# Designing a nanobody against a DUF3168 protein

The target is a DUF3168 domain-containing protein from Actinomycetes, and the sequence used here may be just one domain of it. The binding site spans helical surface and neighboring loops. The binder is a 121-residue nanobody.

Target: MRPPDIKQQLLAHLADILAVPAYSTRPDGPDAPVRFVRVTATGGDGRHSRVAYTVQLTIDSYAESTGRAARLAMDVDEAMHALPATPLPVTTPVTGTAPAESPDPDTTQARYTATYQLPTIIQ

Starting nanobody: QVQLVESGGGLVQAGGSLRLSCAASGFNLSKGFFRWYRQAPGKEREWVAAILGRFDRSYYADSVKGRFTISRDNAKNTVYLQMNSLKPEDTAVYYCNVVVQKSKSRYPDYWGQGTQVTVSA

A model of the two together, with the target as the first chain:
């Protein structure tokens, strides 16, 4: 059995329940949305076993203003902590940082960022 | 203080229906992530269904899809599990569980006491 691609499953899940686009890389160009989430794998020295490991993901919430980005980030935070209640192979406890204002360093777009530790199961 | 009280269990013949209730207090139902679990004698506790409060999404274990429905009534602060087409294999103690946000980074969970469901042939 291969480890599940939790990042790809999470992108689809967040796009569905939050009704916003979700990306691995920040979209660019004239058609790029203003409001979206970005999911980046930022580590994971999970306990090595054939059936369990931990994935670290950073989630960036972009919106039209810092206030709107903060609200999107709070919706993301609730969704991330709800993952063990979903069919995704994520177990308790999900831990993470409080979402924090972090304007995009390249574009200055309004953005909030949080990091999460997801205990996962190899199925 | 968060409390969950299950009710609605009992004895039913195979093919019958039961509706379990999980009455919640001490938090706003729309902010909780509710789950139903069950545990048959000699078996590990297994997840059955979940409803994500404000996202209004429901999920089911494969063994109960199409037969069980989880729902909520915010006015009564109650979550339900409608169980149709019951089988003897569904016999178990059913537990309600909720994950509640206490702060931006704290999401503790809480359990009810359980309610017995027995399905006879």
């Amino acid at each position: 059995m291969r480890p599940p691609d939790i990042k790809q499953q999470l992108l689809a899940h967040l796009a569905d329940i939050l009704a916003v686009p979700a990306y691995s890389t920040r979209p660019d160009g004239p058609d790029a949305p203003v409001r979206f989430v970005r999911v980046t794998a930022t580590g994971g020295d999970g306990r090595h076993s054939r059936v369990a490991y931990t994935v670290q993901l950073t989630i960036d919430s972009y919106a039209e203003s810092t206030g709107r980005a903060a609200r999107l980030a709070m919706d993301v935070d609730e969704a991330m902590h709800a993952l063990p209640a979903t069919p995704l192979p994520v177990t308790t406890p999900v831990t993470g940082t409080a979402p924090a204002e972090s304007p995009d360093p390249d574009t200055t777009q309004a953005r909030y960022t949080a990091t999460y530790q997801l205990p996962t199961i190899i199925q | 203080q968060v409390q969950l009280v299950e009710s609605g269990g009992g004895l039913v013949q195979a093919g019958g229906s039961l509706r379990l209730s999980c009455a919640a207090s001490g938090f706003n139902l729309s902010k909780g992530f509710f789950r139903w679990y069950r545990q048959a004698p000699g078996k590990e506790r297994e997840w059955v269904a979940a409803i994500l409060g404000r996202f209004d999404r429901s999920y089911y274990a494969d063994s109960v899809k199409g037969r069980f429905t989880i729902s909520r009534d915010n006015a009564k602060n109650t979550v339900y599990l409608q169980m149709n087409s019951l089988k003897p294999e569904d016999t178990a103690v059913y537990y309600c569980n909720v994950v509640v946000q206490k702060s931006k980074s704290r999401y503790p969970d809480y359990w009810g006491q359980g309610t017995q469901v027995t399905v006879s042939a």

Residues are numbered sequentially along each chain, not by an antibody scheme. All structures and outcomes here are computed, so every statement about binding is a prediction, not a measurement.

On the target's helices, acidic D16, D75 and E78 lie alongside nonpolar I17, A79 and A82, and a loop continues through P84, A85, T86 and P87. The nanobody approaches with F33 and R35 from CDR1, much of CDR2 and part of CDR3. Each candidate mutates the running best and is compared with it.

## 1. G53V + R54K + K104G + Y107W

Together, these mutations are predicted to stabilize the complex. In CDR3, Y107 hydrogen-bonds to target D77 and rests against H81. Its replacement, W107, hydrogen-bonds to H81 itself and packs against both H81 and E78. In CDR2, K54 keeps the arginine's salt bridges to target D75 and E78. G104 gives up the lysine's contact with target M74, and position 53 has no lasting contact either way.

The broader tryptophan ring is a plausible source of the gain, but no mutation is tested alone. All four enter the running best.

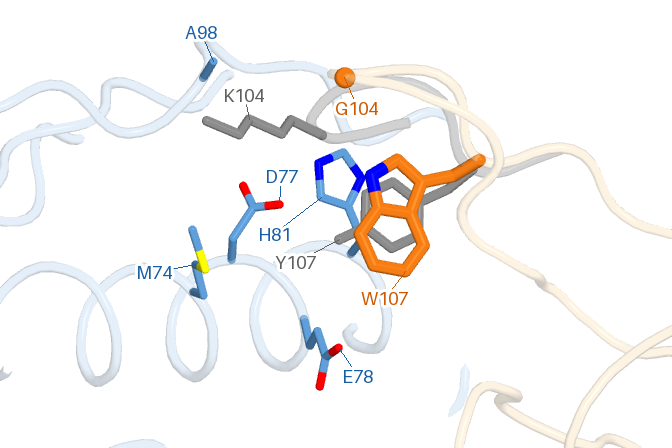
Y107W and K104G near target M74, D77, E78 and H81, with old side chains in gray, new ones in orange and target residues in blue. The close-ups each come from a single predicted structure, whose polar contacts are dashed; the description keeps to bonds found in a majority of the models.

## 2. F33N + R35K + L52A + F55V

This candidate is a much poorer predicted binder. In the running best, F33 covers target E78, H81 and A82, R35 meets A85, L52 sits on A82, and F55 spreads over I17, D75, E78 and A79. Every replacement is smaller, and no reliable binding pose emerges. Lost packing is a likely cause, though the blame cannot be divided.

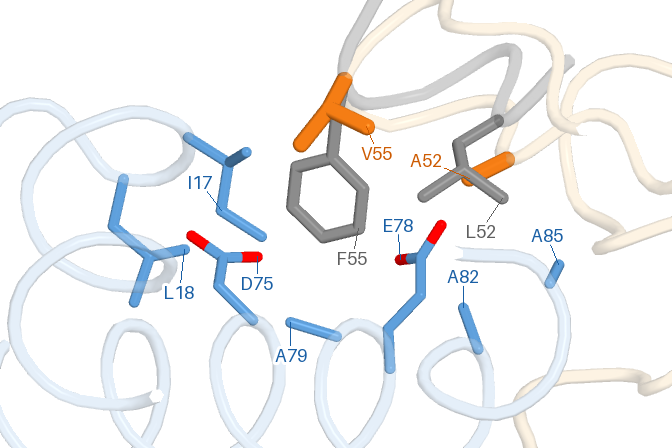
F55V and L52A beside target I17, E78, A79 and A82.

## 3. R57V

The result is a predicted loss. R57, in CDR2, forms a salt bridge with target D16, hydrogen-bonds to its backbone and lies against I17. Valine is short and uncharged and keeps none of these contacts, which suggests this edge of the site needs a long, positive side chain. Arginine stays.

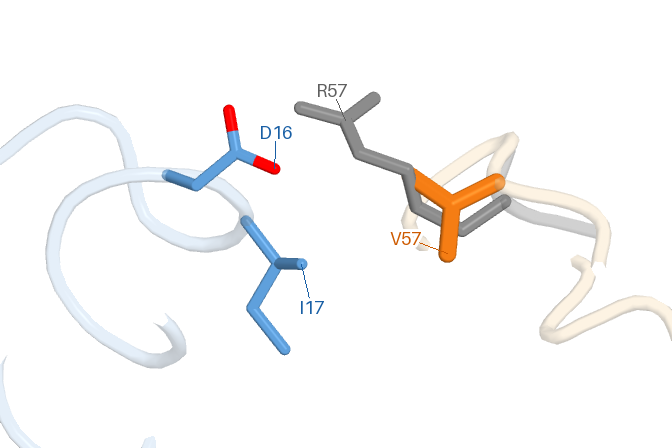
R57V next to target D16 and I17.

## 4. F33L + L52I + K54Y + F55L

These mutations are predicted to destabilize the complex severely, and the model cannot place the nanobody with confidence. Both phenylalanines lose their flat rings, the side chain over target A82 changes its branching, and tyrosine removes the charge that pairs with D75 and E78. Any of these could contribute.

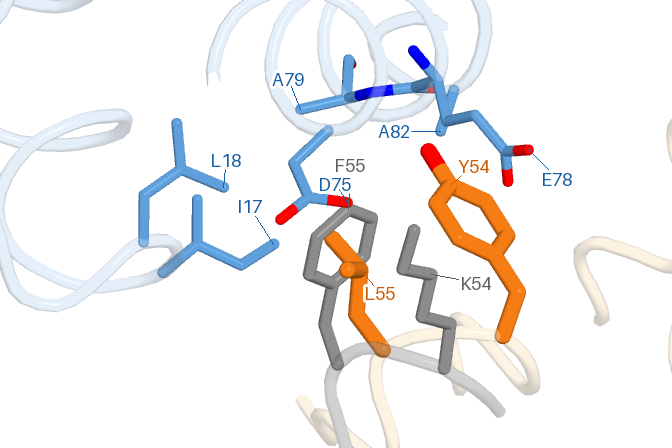
K54Y and F55L near target I17, D75, E78 and A79.

## 5. L52F

A large predicted loss follows from this single CDR2 mutation. Leucine packs against target A82, while the phenylalanine variant has no dependable pose. Both residues are hydrophobic, so the problem is probably shape: a rigid ring may not fit where the leucine meets the helix.

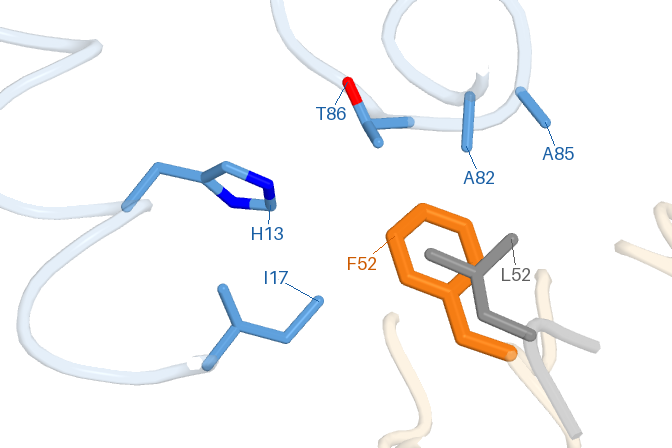
L52F among target H13, I17, A82, A85 and T86.

## 6. F55L

Leucine here makes a far poorer predicted binder. The F55 ring lies across target I17 and the D75, E78 and A79 stretch of helix. Leucine may be too small to span that patch, but with no trustworthy pose, its own contacts are unknown. The running best keeps F55.

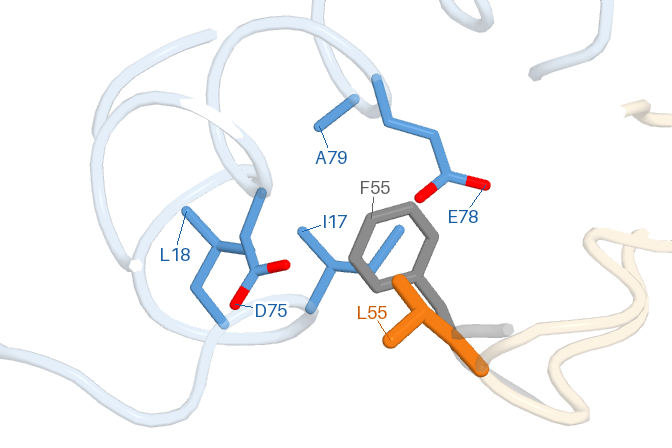
F55L facing target I17, L18, D75, E78 and A79.

## 7. Q101K

This CDR3 mutation brings a predicted gain. Q101 only grazes target D77, and K101 has no persistent contact, so direct interactions do not explain the result. A positive charge near acidic D77 and E78 might help from a distance. K101 is carried forward.

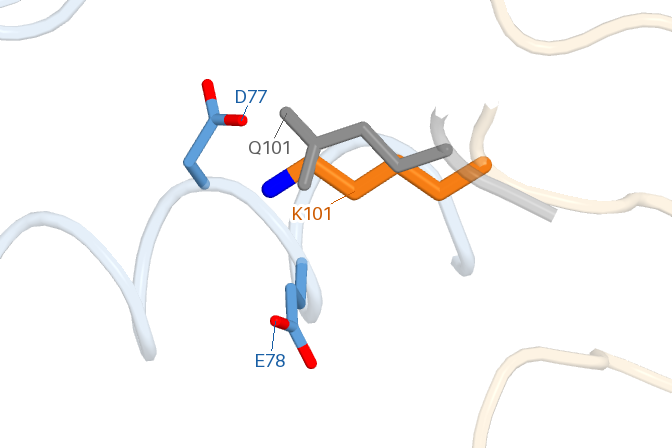
Q101K near target D77 and E78.

## 8. F33A

Alanine is predicted to destabilize the complex. Where F33 packs against target E78, H81 and A82, A33 merely brushes A82 and A85. Binder L52 picks up a contact with target T86, but that apparently cannot make up for the missing ring. F33 remains.

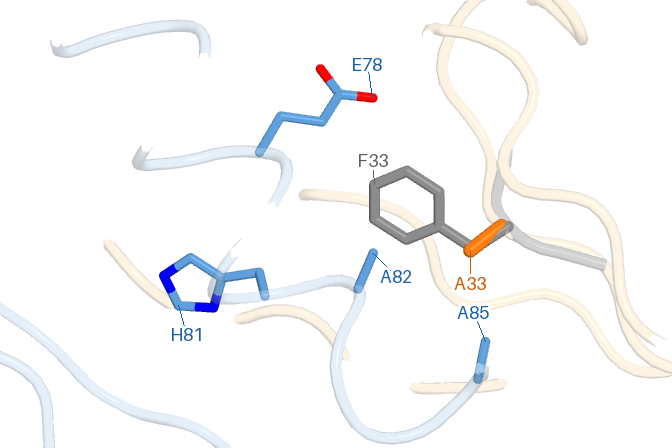
F33A beside target E78, H81, A82 and A85.

## 9. F33P + L52H + K54L + K101S

The predicted loss is large, and no convincing pose is found. Proline removes the ring over target H81 and constrains the CDR1 backbone, histidine brings a polar ring to A82, and leucine cannot form salt bridges with D75 and E78. Serine also removes the charge at binder position 101. The individual effects cannot be separated.

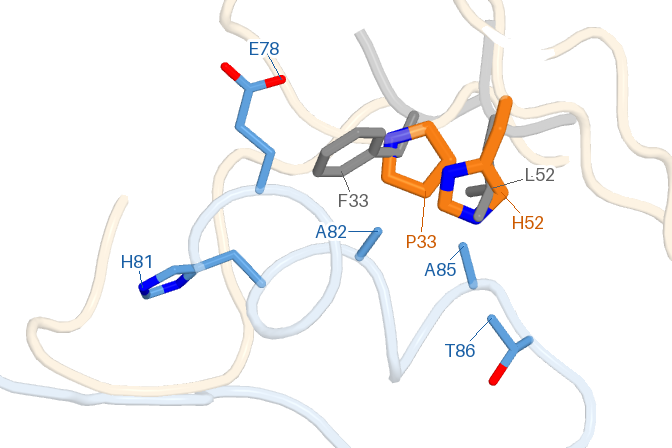
F33P and L52H, laid onto the earlier design's pose, near target E78, H81, A82 and A85.

## 10. V99I

Isoleucine makes this candidate a better predicted binder. V99, in CDR3, has no regular contact with the target, whereas I99 reaches P84. Binder R35 also gains a hydrogen bond to the P84 backbone. One extra carbon seems to close a small gap against the proline's nonpolar ring, and I99 joins the running best.

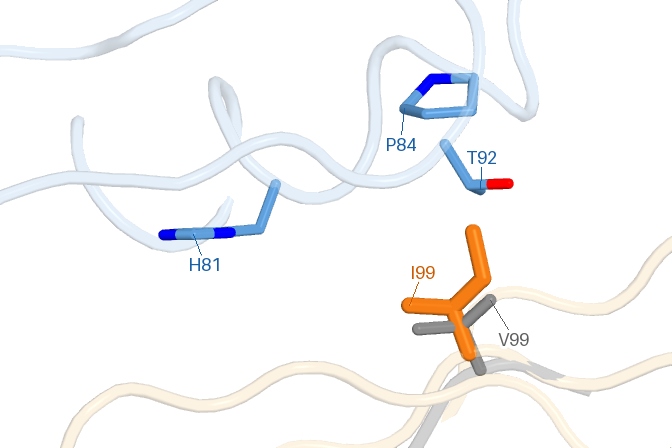
V99I near target H81, P84 and T92.

## 11. F33L + R35P + L52M + Y59D

This combination is predicted to destabilize the complex greatly, leaving the pose uncertain. It alters the packing of F33 and L52 around target A82 and also disturbs the grip on the loop. Proline cannot donate R35's hydrogen bond to P84, and aspartate lacks the ring that Y59 lays on T86 and P87. No single mutation can be held responsible.

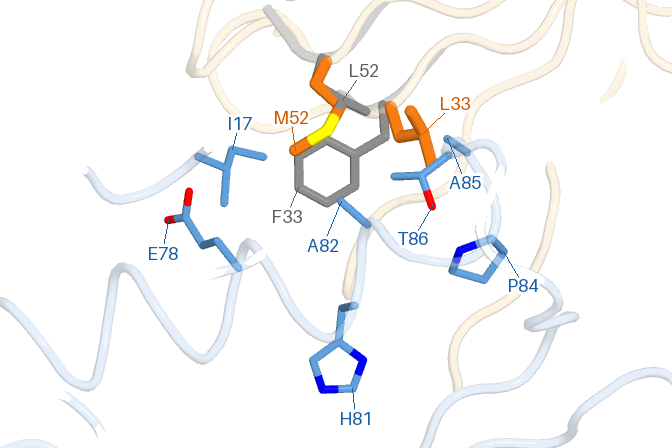
F33L and L52M, laid onto the earlier design's pose, near target E78, H81, A82 and A85.

## 12. V100I

Predicted binding is essentially unchanged. This is the same substitution that helps at neighboring position 99, but neither V100 nor I100 engages the target, so the added carbon presumably has nothing to pack against. Valine is retained.

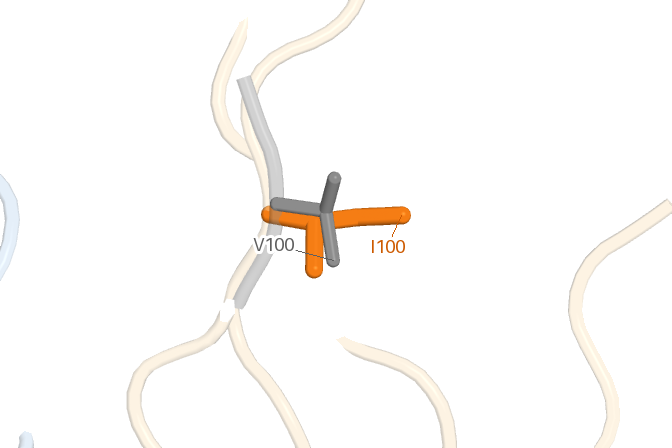
V100I, with no target residue close enough to be drawn.

## 13. S105I

This CDR3 mutation is predicted to be roughly neutral. S105 skims target H81, G96 and A98, while I105 packs against A98, and binder R35 adds packing on P84. Extra contacts evidently do not guarantee a predicted gain, and S105 stays.

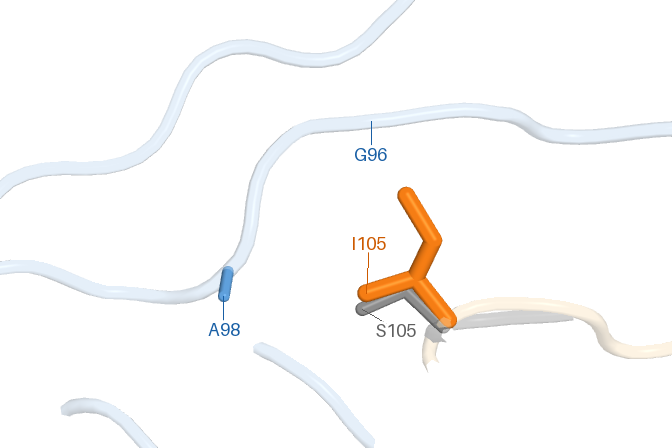
S105I beside target G96 and A98.

## 14. F55L

Tried on a running best that now carries K101 and I99, this mutation is again a predicted loss, though a milder one than in candidate 6. This time there is a pose to read. L55 keeps the contact with target I17 but loses E78 and A79, and neighboring binder K54 loses its salt bridge to D75. The ring appears both to span the patch and to help position its neighbor.

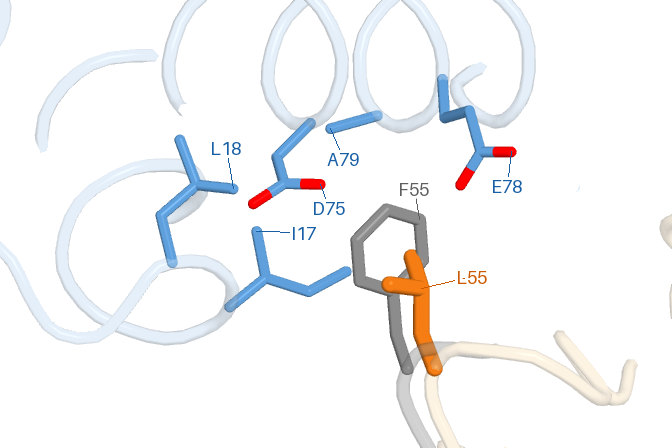
F55L against target I17, L18, D75, E78 and A79.

## 15. K54F

Phenylalanine yields a poorer predicted binder. It packs on target D75 and E78 but cannot replace the lysine's salt bridges to them. Binder K101 forms a new salt bridge with E78, yet the candidate still falls short. These carboxylates seem to prefer a positive partner at position 54, so lysine is kept.

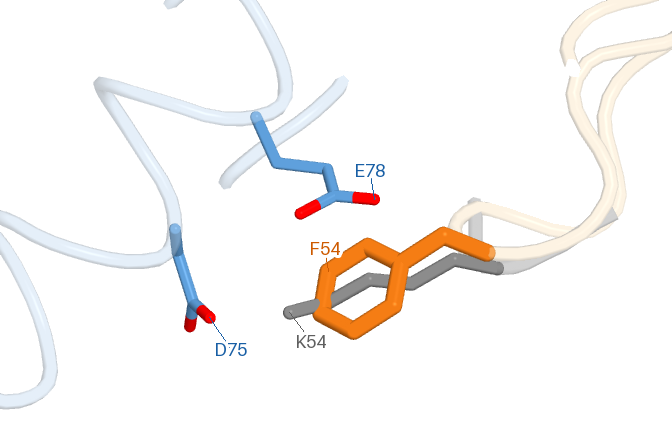
K54F next to target D75 and E78.

## 16. K102D

Reversing this CDR3 charge is predicted to stabilize the complex. Neither K102 nor D102 holds a contact with the target, and binder W107 even loses its packing on E78, so the contacts do not account for the gain. An effect on the loop's shape or charge balance is possible. D102 is kept.

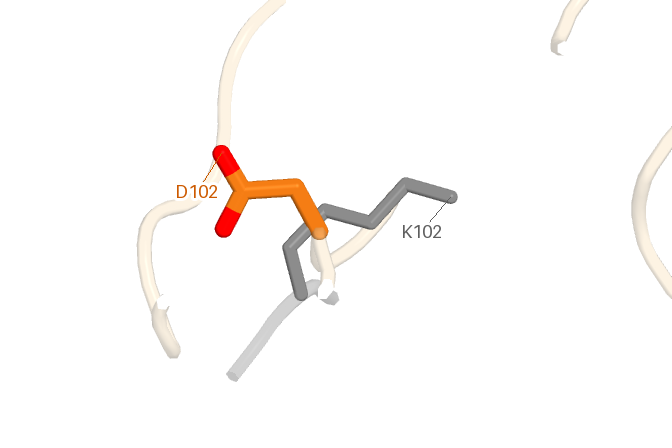
K102D, with no target residue near enough to be shown.

## What the predictions favor

Candidate 16 is the best design overall. It carries G53V + R54K + V99I + Q101K + K102D + K104G + Y107W, has a confidently modeled interface and is a far better predicted binder than the starting nanobody.

Final nanobody: QVQLVESGGGLVQAGGSLRLSCAASGFNLSKGFFRWYRQAPGKEREWVAAILVKFDRSYYADSVKGRFTISRDNAKNTVYLQMNSLKPEDTAVYYCNVIVKDSGSRWPDYWGQGTQVTVSA

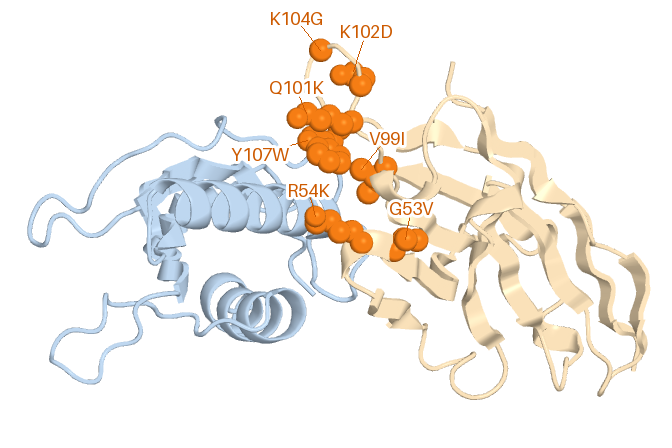
The final complex, with the target in pale blue, the nanobody in pale orange and side chains that differ from the start as orange spheres.

On the helices, the predictions favor an aromatic ring at binder position 33 over target E78, H81 and A82, and another at 55 across I17, E78 and A79. They favor leucine at 52 against A82. W107 adds packing and a hydrogen bond at H81, although its contribution is never isolated.

The target's acids are best met by long, positive side chains: K54 for D75 and E78, and R57 for D16. Along the target's loop, isoleucine at 99 is preferred to valine for reaching P84. R35, A50 and Y59 also contact this loop, but none is tested alone. K101 and D102 are both favored without steady contacts, so more positive charge is not a general rule.

The changes to avoid are shrinking the rings at 33 or 55, putting a bulky ring at 52, and trading the charges at 54 or 57 for hydrophobic side chains. Extra hydrophobic bulk at 100 or 105 offers no predicted benefit.